# Mutations in an antibody Fv modelled against glucose PTS transporter subunit EIIB

The binder, an antibody Fv, covered a patch of β-strands and the adjoining helical and loop residues on the bacterial glucose PTS transporter subunit EIIB. This surface combined aromatic side chains on the strands with acidic and basic groups around them. All structures and binding effects described here were predicted by computation, and none was measured in a laboratory.

Target sequence: MGNTNNKYKKISQEIVNVIGEDNIDSATHCATRLRLSVTDRKKIDDEKIEEIDEVKGVFYTGGQYQIILGTGIVNNVYDEMSKMYDFENVTKEKMKENKQGRFQKALDC

Starting design: VH: QVQLVQSGAEVKKPGASVKVSCKASGYTFDDLVIHWVRQAPGQGLEWMGYIRLDTDTTKYNEKFKGKATMTSDTSASTAYMELSSLRSDDTAVYYCARPDLQEGPEFTYWGQGTTVTVSS VL: DIVMTQSPSTLSASVGDRVTITCKASQSIDNDVAWYQQKPGKAPKLLISDASTLQSGVPSRFSGSGSGTEFTLTISSLQPDDFATYFCQQTYKMSATFGQGTKLEIK

Binder residues carry the prefix H: for the heavy chain or L: for the light chain, and target residues have no prefix. Numbering runs sequentially along each chain and follows no antibody scheme. Each step applied one mutation to the best design so far and was judged against that design.

## 1. H:F29L

H:F29, in CDR-H1, had no stable contact with the target. In predicted binding, H:F29L made the binder superior to the starting design, and it was carried forward. Leucine formed no stable contact either, so the contacts did not explain the gain, although an effect on loop shape was possible.

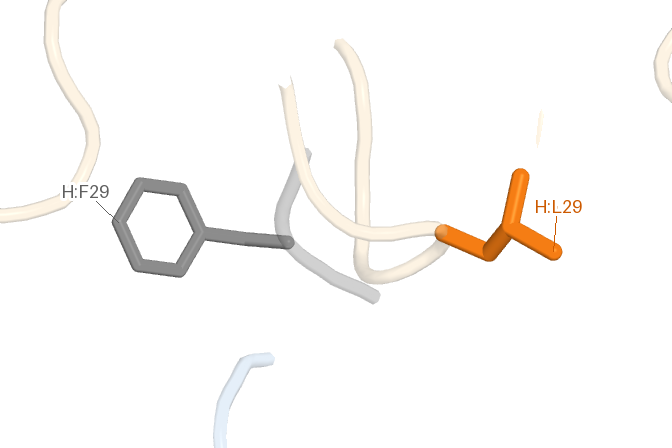
Close-up of H:F29L, with the old side chain in gray and the new one in orange; target residues, blue in other close-ups, are too distant to appear. Each close-up shows one of several predicted models, with close polar atoms joined by dashes; the text goes by what most predictions agree on, which may be fewer bonds.

## 2. H:V33L

H:V33, also in CDR-H1, rested against F59. The H:V33L mutant looked like a large step backward in the model and was dropped. It could not be placed reliably on the target. Leucine branches farther from the backbone than valine, and that shape may have fitted poorly beside the aromatic ring.

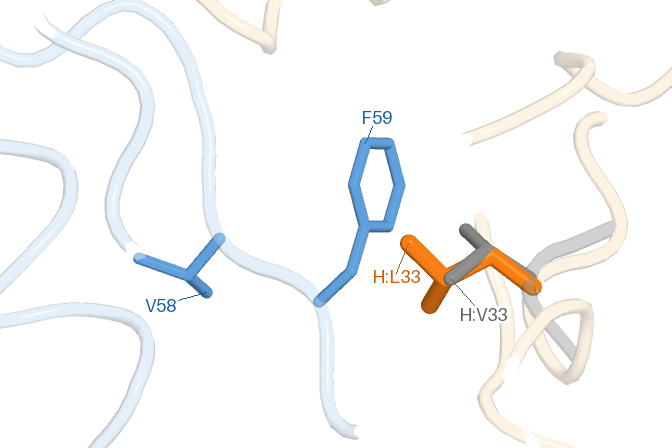
H:V33L with target residues V58 and F59.

## 3. H:Q102A

H:Q102, in CDR-H3, only grazed R33 and T61. According to the structural model, H:Q102A left binding essentially unaffected, and it was not kept. Alanine still brushed R33, and neighboring H:E103 gained a backbone hydrogen bond to that residue. The glutamine side chain apparently contributed little.

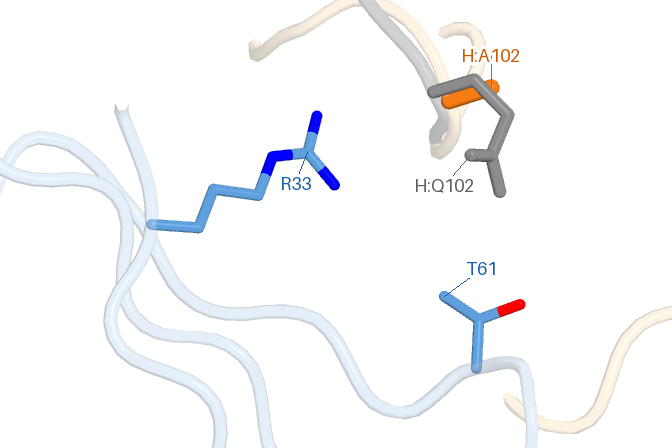
H:Q102A with target residues R33 and T61.

## 4. L:K93R

L:K93, in CDR-L3, donated hydrogen bonds to the backbone of E50, I52 and V55. When L:K93R was applied, contact with the target was predicted to weaken sharply, so lysine stayed. No dependable binding arrangement emerged. Arginine preserved the charge, but its broad, flat tip may not have suited backbone carbonyls grouped around a compact ammonium group.

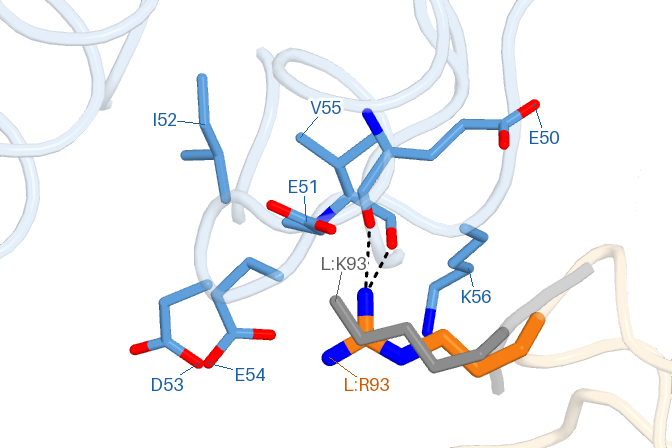
L:K93R with the target stretch from E50 to K56.

## 5. H:V33I

H:V33I added a carbon to the CDR-H1 valine that lay against F59. In modelled binding, the mutant was superior to the best design so far and replaced it. Isoleucine kept the F59 contact, and L:Y92 newly settled against K56. Unlike leucine, isoleucine shares valine's β-branching, which suggested that extra bulk helped here only when that shape was preserved.

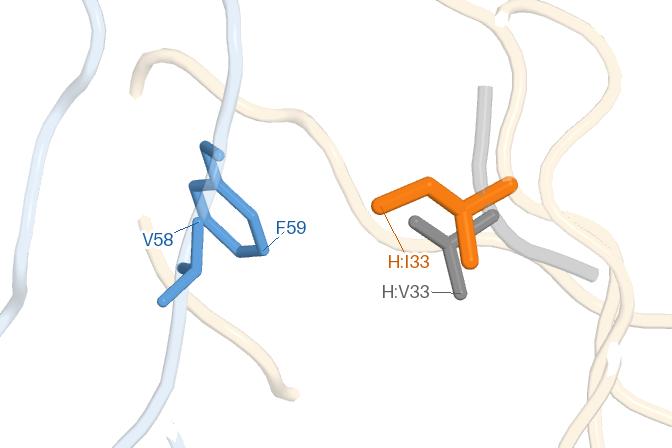
H:V33I with target residues V58 and F59.

## 6. H:G104P

H:G104, in CDR-H3, made only glancing contact with R33 and F59. The H:G104P mutant looked like a major setback in the prediction and was discarded. Its position on the target was uncertain. Proline adds bulk and restricts the backbone, so the loop probably depended on glycine's small size or conformational freedom.

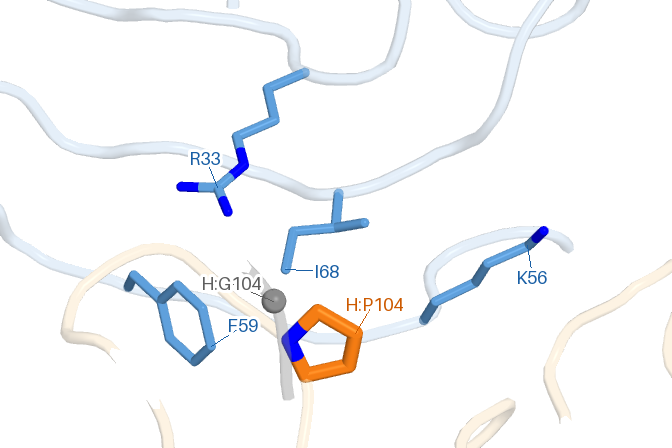
H:G104P with target residues R33, K56, F59 and I68.

## 7. H:E103D

In the best design so far, H:E103 of CDR-H3 scarcely reached R33. The model showed binding about unchanged by H:E103D, which was not adopted. The aspartate residue made a backbone hydrogen bond to R33, while L:M94 lost its packing against E50. These changes may have offset each other, or side-chain length may have mattered little here.

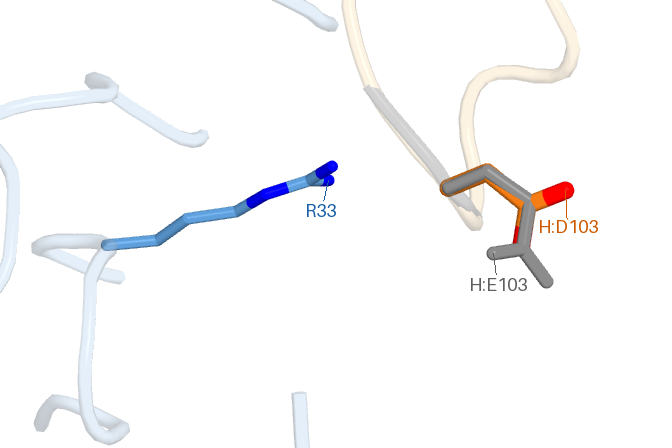
H:E103D with target residue R33.

## 8. H:R52F

H:R52, in CDR-H2, formed salt bridges with D46 and E50, lay against D46 and hydrogen-bonded to the V58 backbone, despite the nearby positive charge of R41. With H:R52F, binding was expected to weaken greatly, and arginine was retained. The model found no convincing placement for the mutant, probably because phenylalanine could supply neither the charge nor the hydrogen bond.

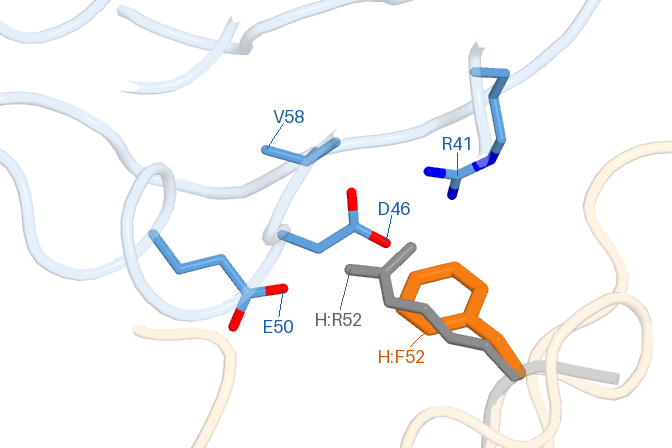
H:R52F with target residues R41, D46, E50 and V58.

## 9. H:T55H

H:T55, in CDR-H2, leaned on R41. In predicted binding, H:T55H made the binder far inferior to the best design so far, and it was set aside. No new contacts could be assigned with confidence. The larger imidazole ring may have crowded R41 and disturbed its salt bridge with H:D54.

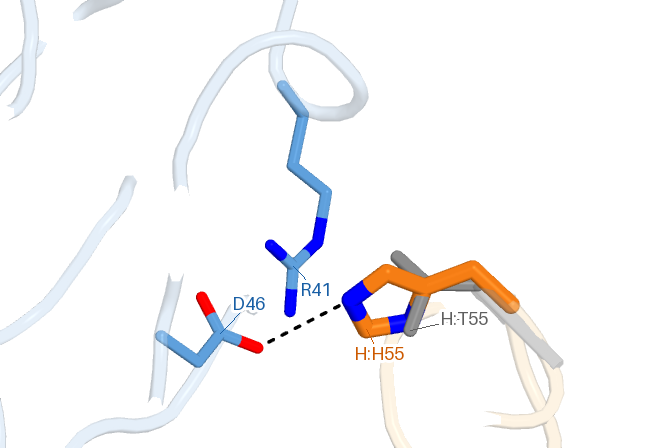
H:T55H with target residues R41 and D46.

## 10. H:L101P

H:L101, in CDR-H3, lay against F59 and T61 and made a backbone hydrogen bond to R33. The H:L101P mutant looked like an improvement in the model and became the best design so far. Proline kept the same interactions, so contacts alone did not account for the gain. Its ring may have steadied the loop in a shape suited to the strands.

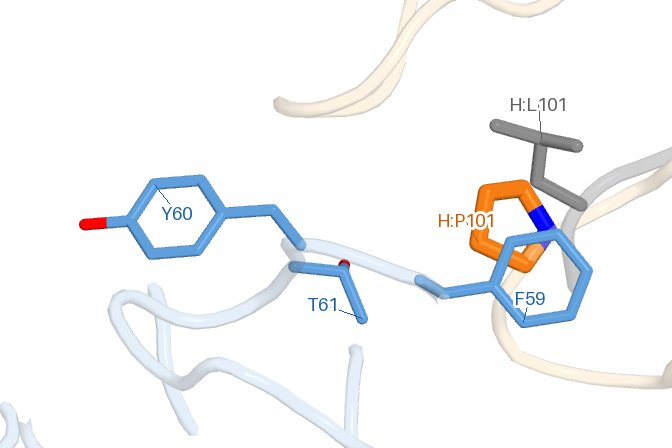
H:L101P with target residues F59, Y60 and T61.

## 11. H:R52L

H:R52L replaced the CDR-H2 arginine that engaged D46, E50 and the V58 backbone. According to the structural model, it greatly decreased binding, and it was rejected. The complex could not be modelled reliably. Leucine is smaller than phenylalanine yet also fared badly, which pointed to lost polar interactions more than to the bulk of a ring.

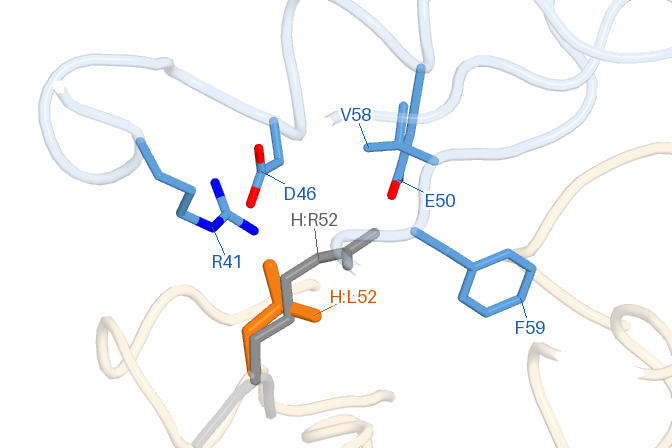
H:R52L with target residues R41, D46, E50, V58 and F59.

## 12. H:Q102A

H:Q102 now followed a proline in CDR-H3 and only skimmed R33. When H:Q102A was applied in this setting, binding was predicted to persist largely unchanged, and glutamine stayed. Alanine made marginal contact with R33 and C109. As in step 3, the longer side chain seemed dispensable.

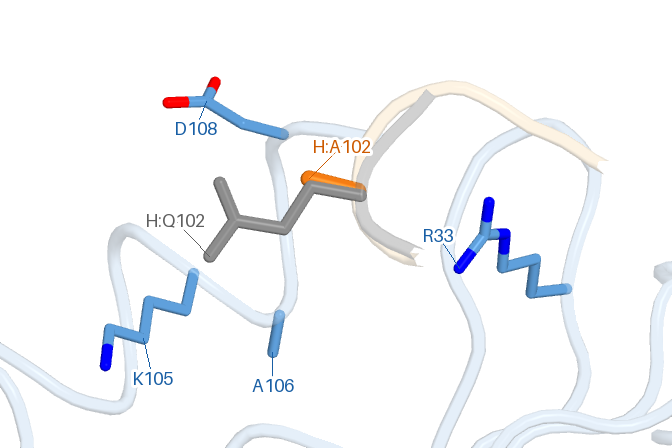
H:Q102A with target residues R33, K105, A106 and D108.

## 13. L:Y92H

L:Y92, in CDR-L3, rested on K56. In computed binding, L:Y92H left the binder on par with the best design so far, and it was not carried forward. Histidine touched V55 and K56 only lightly. The tyrosine packing was presumably a minor contribution, perhaps because L:D30 and L:D32 already paired with K56.

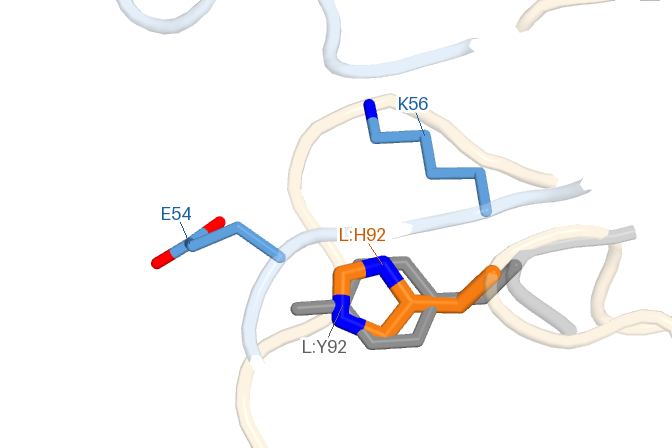
L:Y92H with target residues E54 and K56.

## 14. H:D30Y

H:D30, in CDR-H1, sat against T61 and hydrogen-bonded to the G62 backbone. The H:D30Y mutant looked like an even trade in the prediction, and aspartate remained. Tyrosine made no lasting contact with the target, which suggested that the original interactions at this position added little.

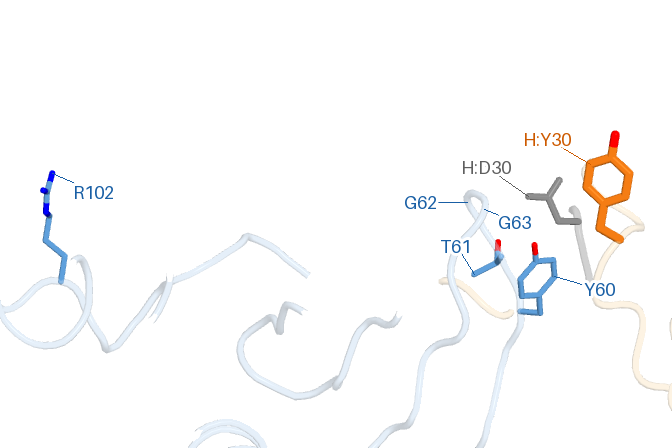
H:D30Y with target residues Y60, T61, G62, G63 and R102.

## 15. L:Y92R

L:Y92R put a positive charge in place of the CDR-L3 tyrosine that contacted K56. According to the model, binding stayed about the same, and the mutation was not kept. Arginine lay against E54 and formed a salt bridge with it, but L:D30 lost its salt bridge to K56. The new ion pair may simply have compensated for the lost one.

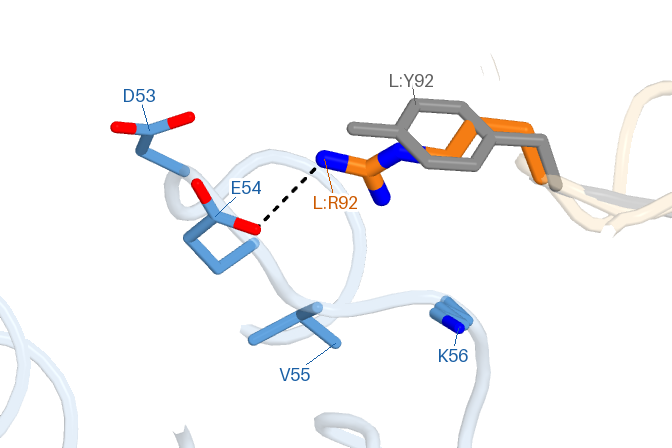
L:Y92R with target residues D53, E54, V55 and K56.

## 16. H:R52W

H:R52W placed an indole ring where the CDR-H2 arginine had linked D46, E50 and the V58 backbone. When it was applied, contact with the target was predicted to weaken severely, and arginine was kept. No trustworthy bound structure resulted. Like phenylalanine and leucine, tryptophan lacked the positive charge that this acidic site appeared to need.

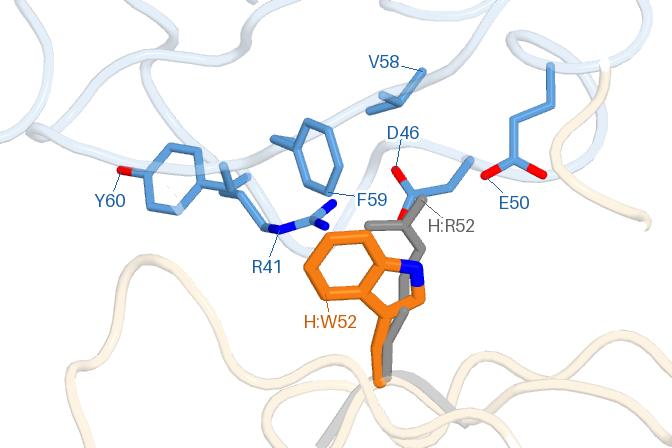
H:R52W with target residues R41, D46, E50, V58, F59 and Y60.

## Final design and target preferences

The best design overall carried H:F29L, H:V33I and H:L101P. Its predicted binding was far better than that of the starting design, and its interface was modelled with confidence.

Final design: VH: QVQLVQSGAEVKKPGASVKVSCKASGYTLDDLIIHWVRQAPGQGLEWMGYIRLDTDTTKYNEKFKGKATMTSDTSASTAYMELSSLRSDDTAVYYCARPDPQEGPEFTYWGQGTTVTVSS VL: DIVMTQSPSTLSASVGDRVTITCKASQSIDNDVAWYQQKPGKAPKLLISDASTLQSGVPSRFSGSGSGTEFTLTISSLQPDDFATYFCQQTYKMSATFGQGTKLEIK

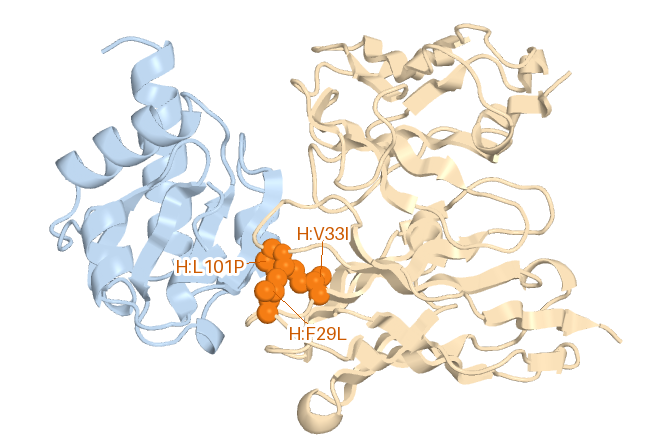
The whole final complex, with the target in pale blue, the binder in pale orange and the side chains that differ from the start as orange spheres.

The predictions favored compact nonpolar packing around F59, supplied by H:I33, H:P99, H:P101 and L:M94. Shape mattered: H:33 preferred a β-branched residue, isoleucine above valine, and H:101 preferred proline to leucine. Away from direct contact, leucine was favored over phenylalanine at H:29.

Among the polar contacts, the predictions favored arginine at H:52, facing D46 and E50, and lysine at L:93, facing the target backbone at V55. The final model also paired H:D54 with R41, H:K59 with E47, and L:D30 and L:D32 with K56, while H:D31 hydrogen-bonded to Y60 and H:Y50 to E50. These further positions were never varied, so their individual importance remained unknown.

The substitutions tried at H:30, H:102, H:103 and L:92 were tolerated without predicted benefit. The changes that the predictions argued against were hydrophobic replacements for H:R52, arginine at L:93, leucine at H:33, histidine in place of the small H:T55, and proline in place of H:G104.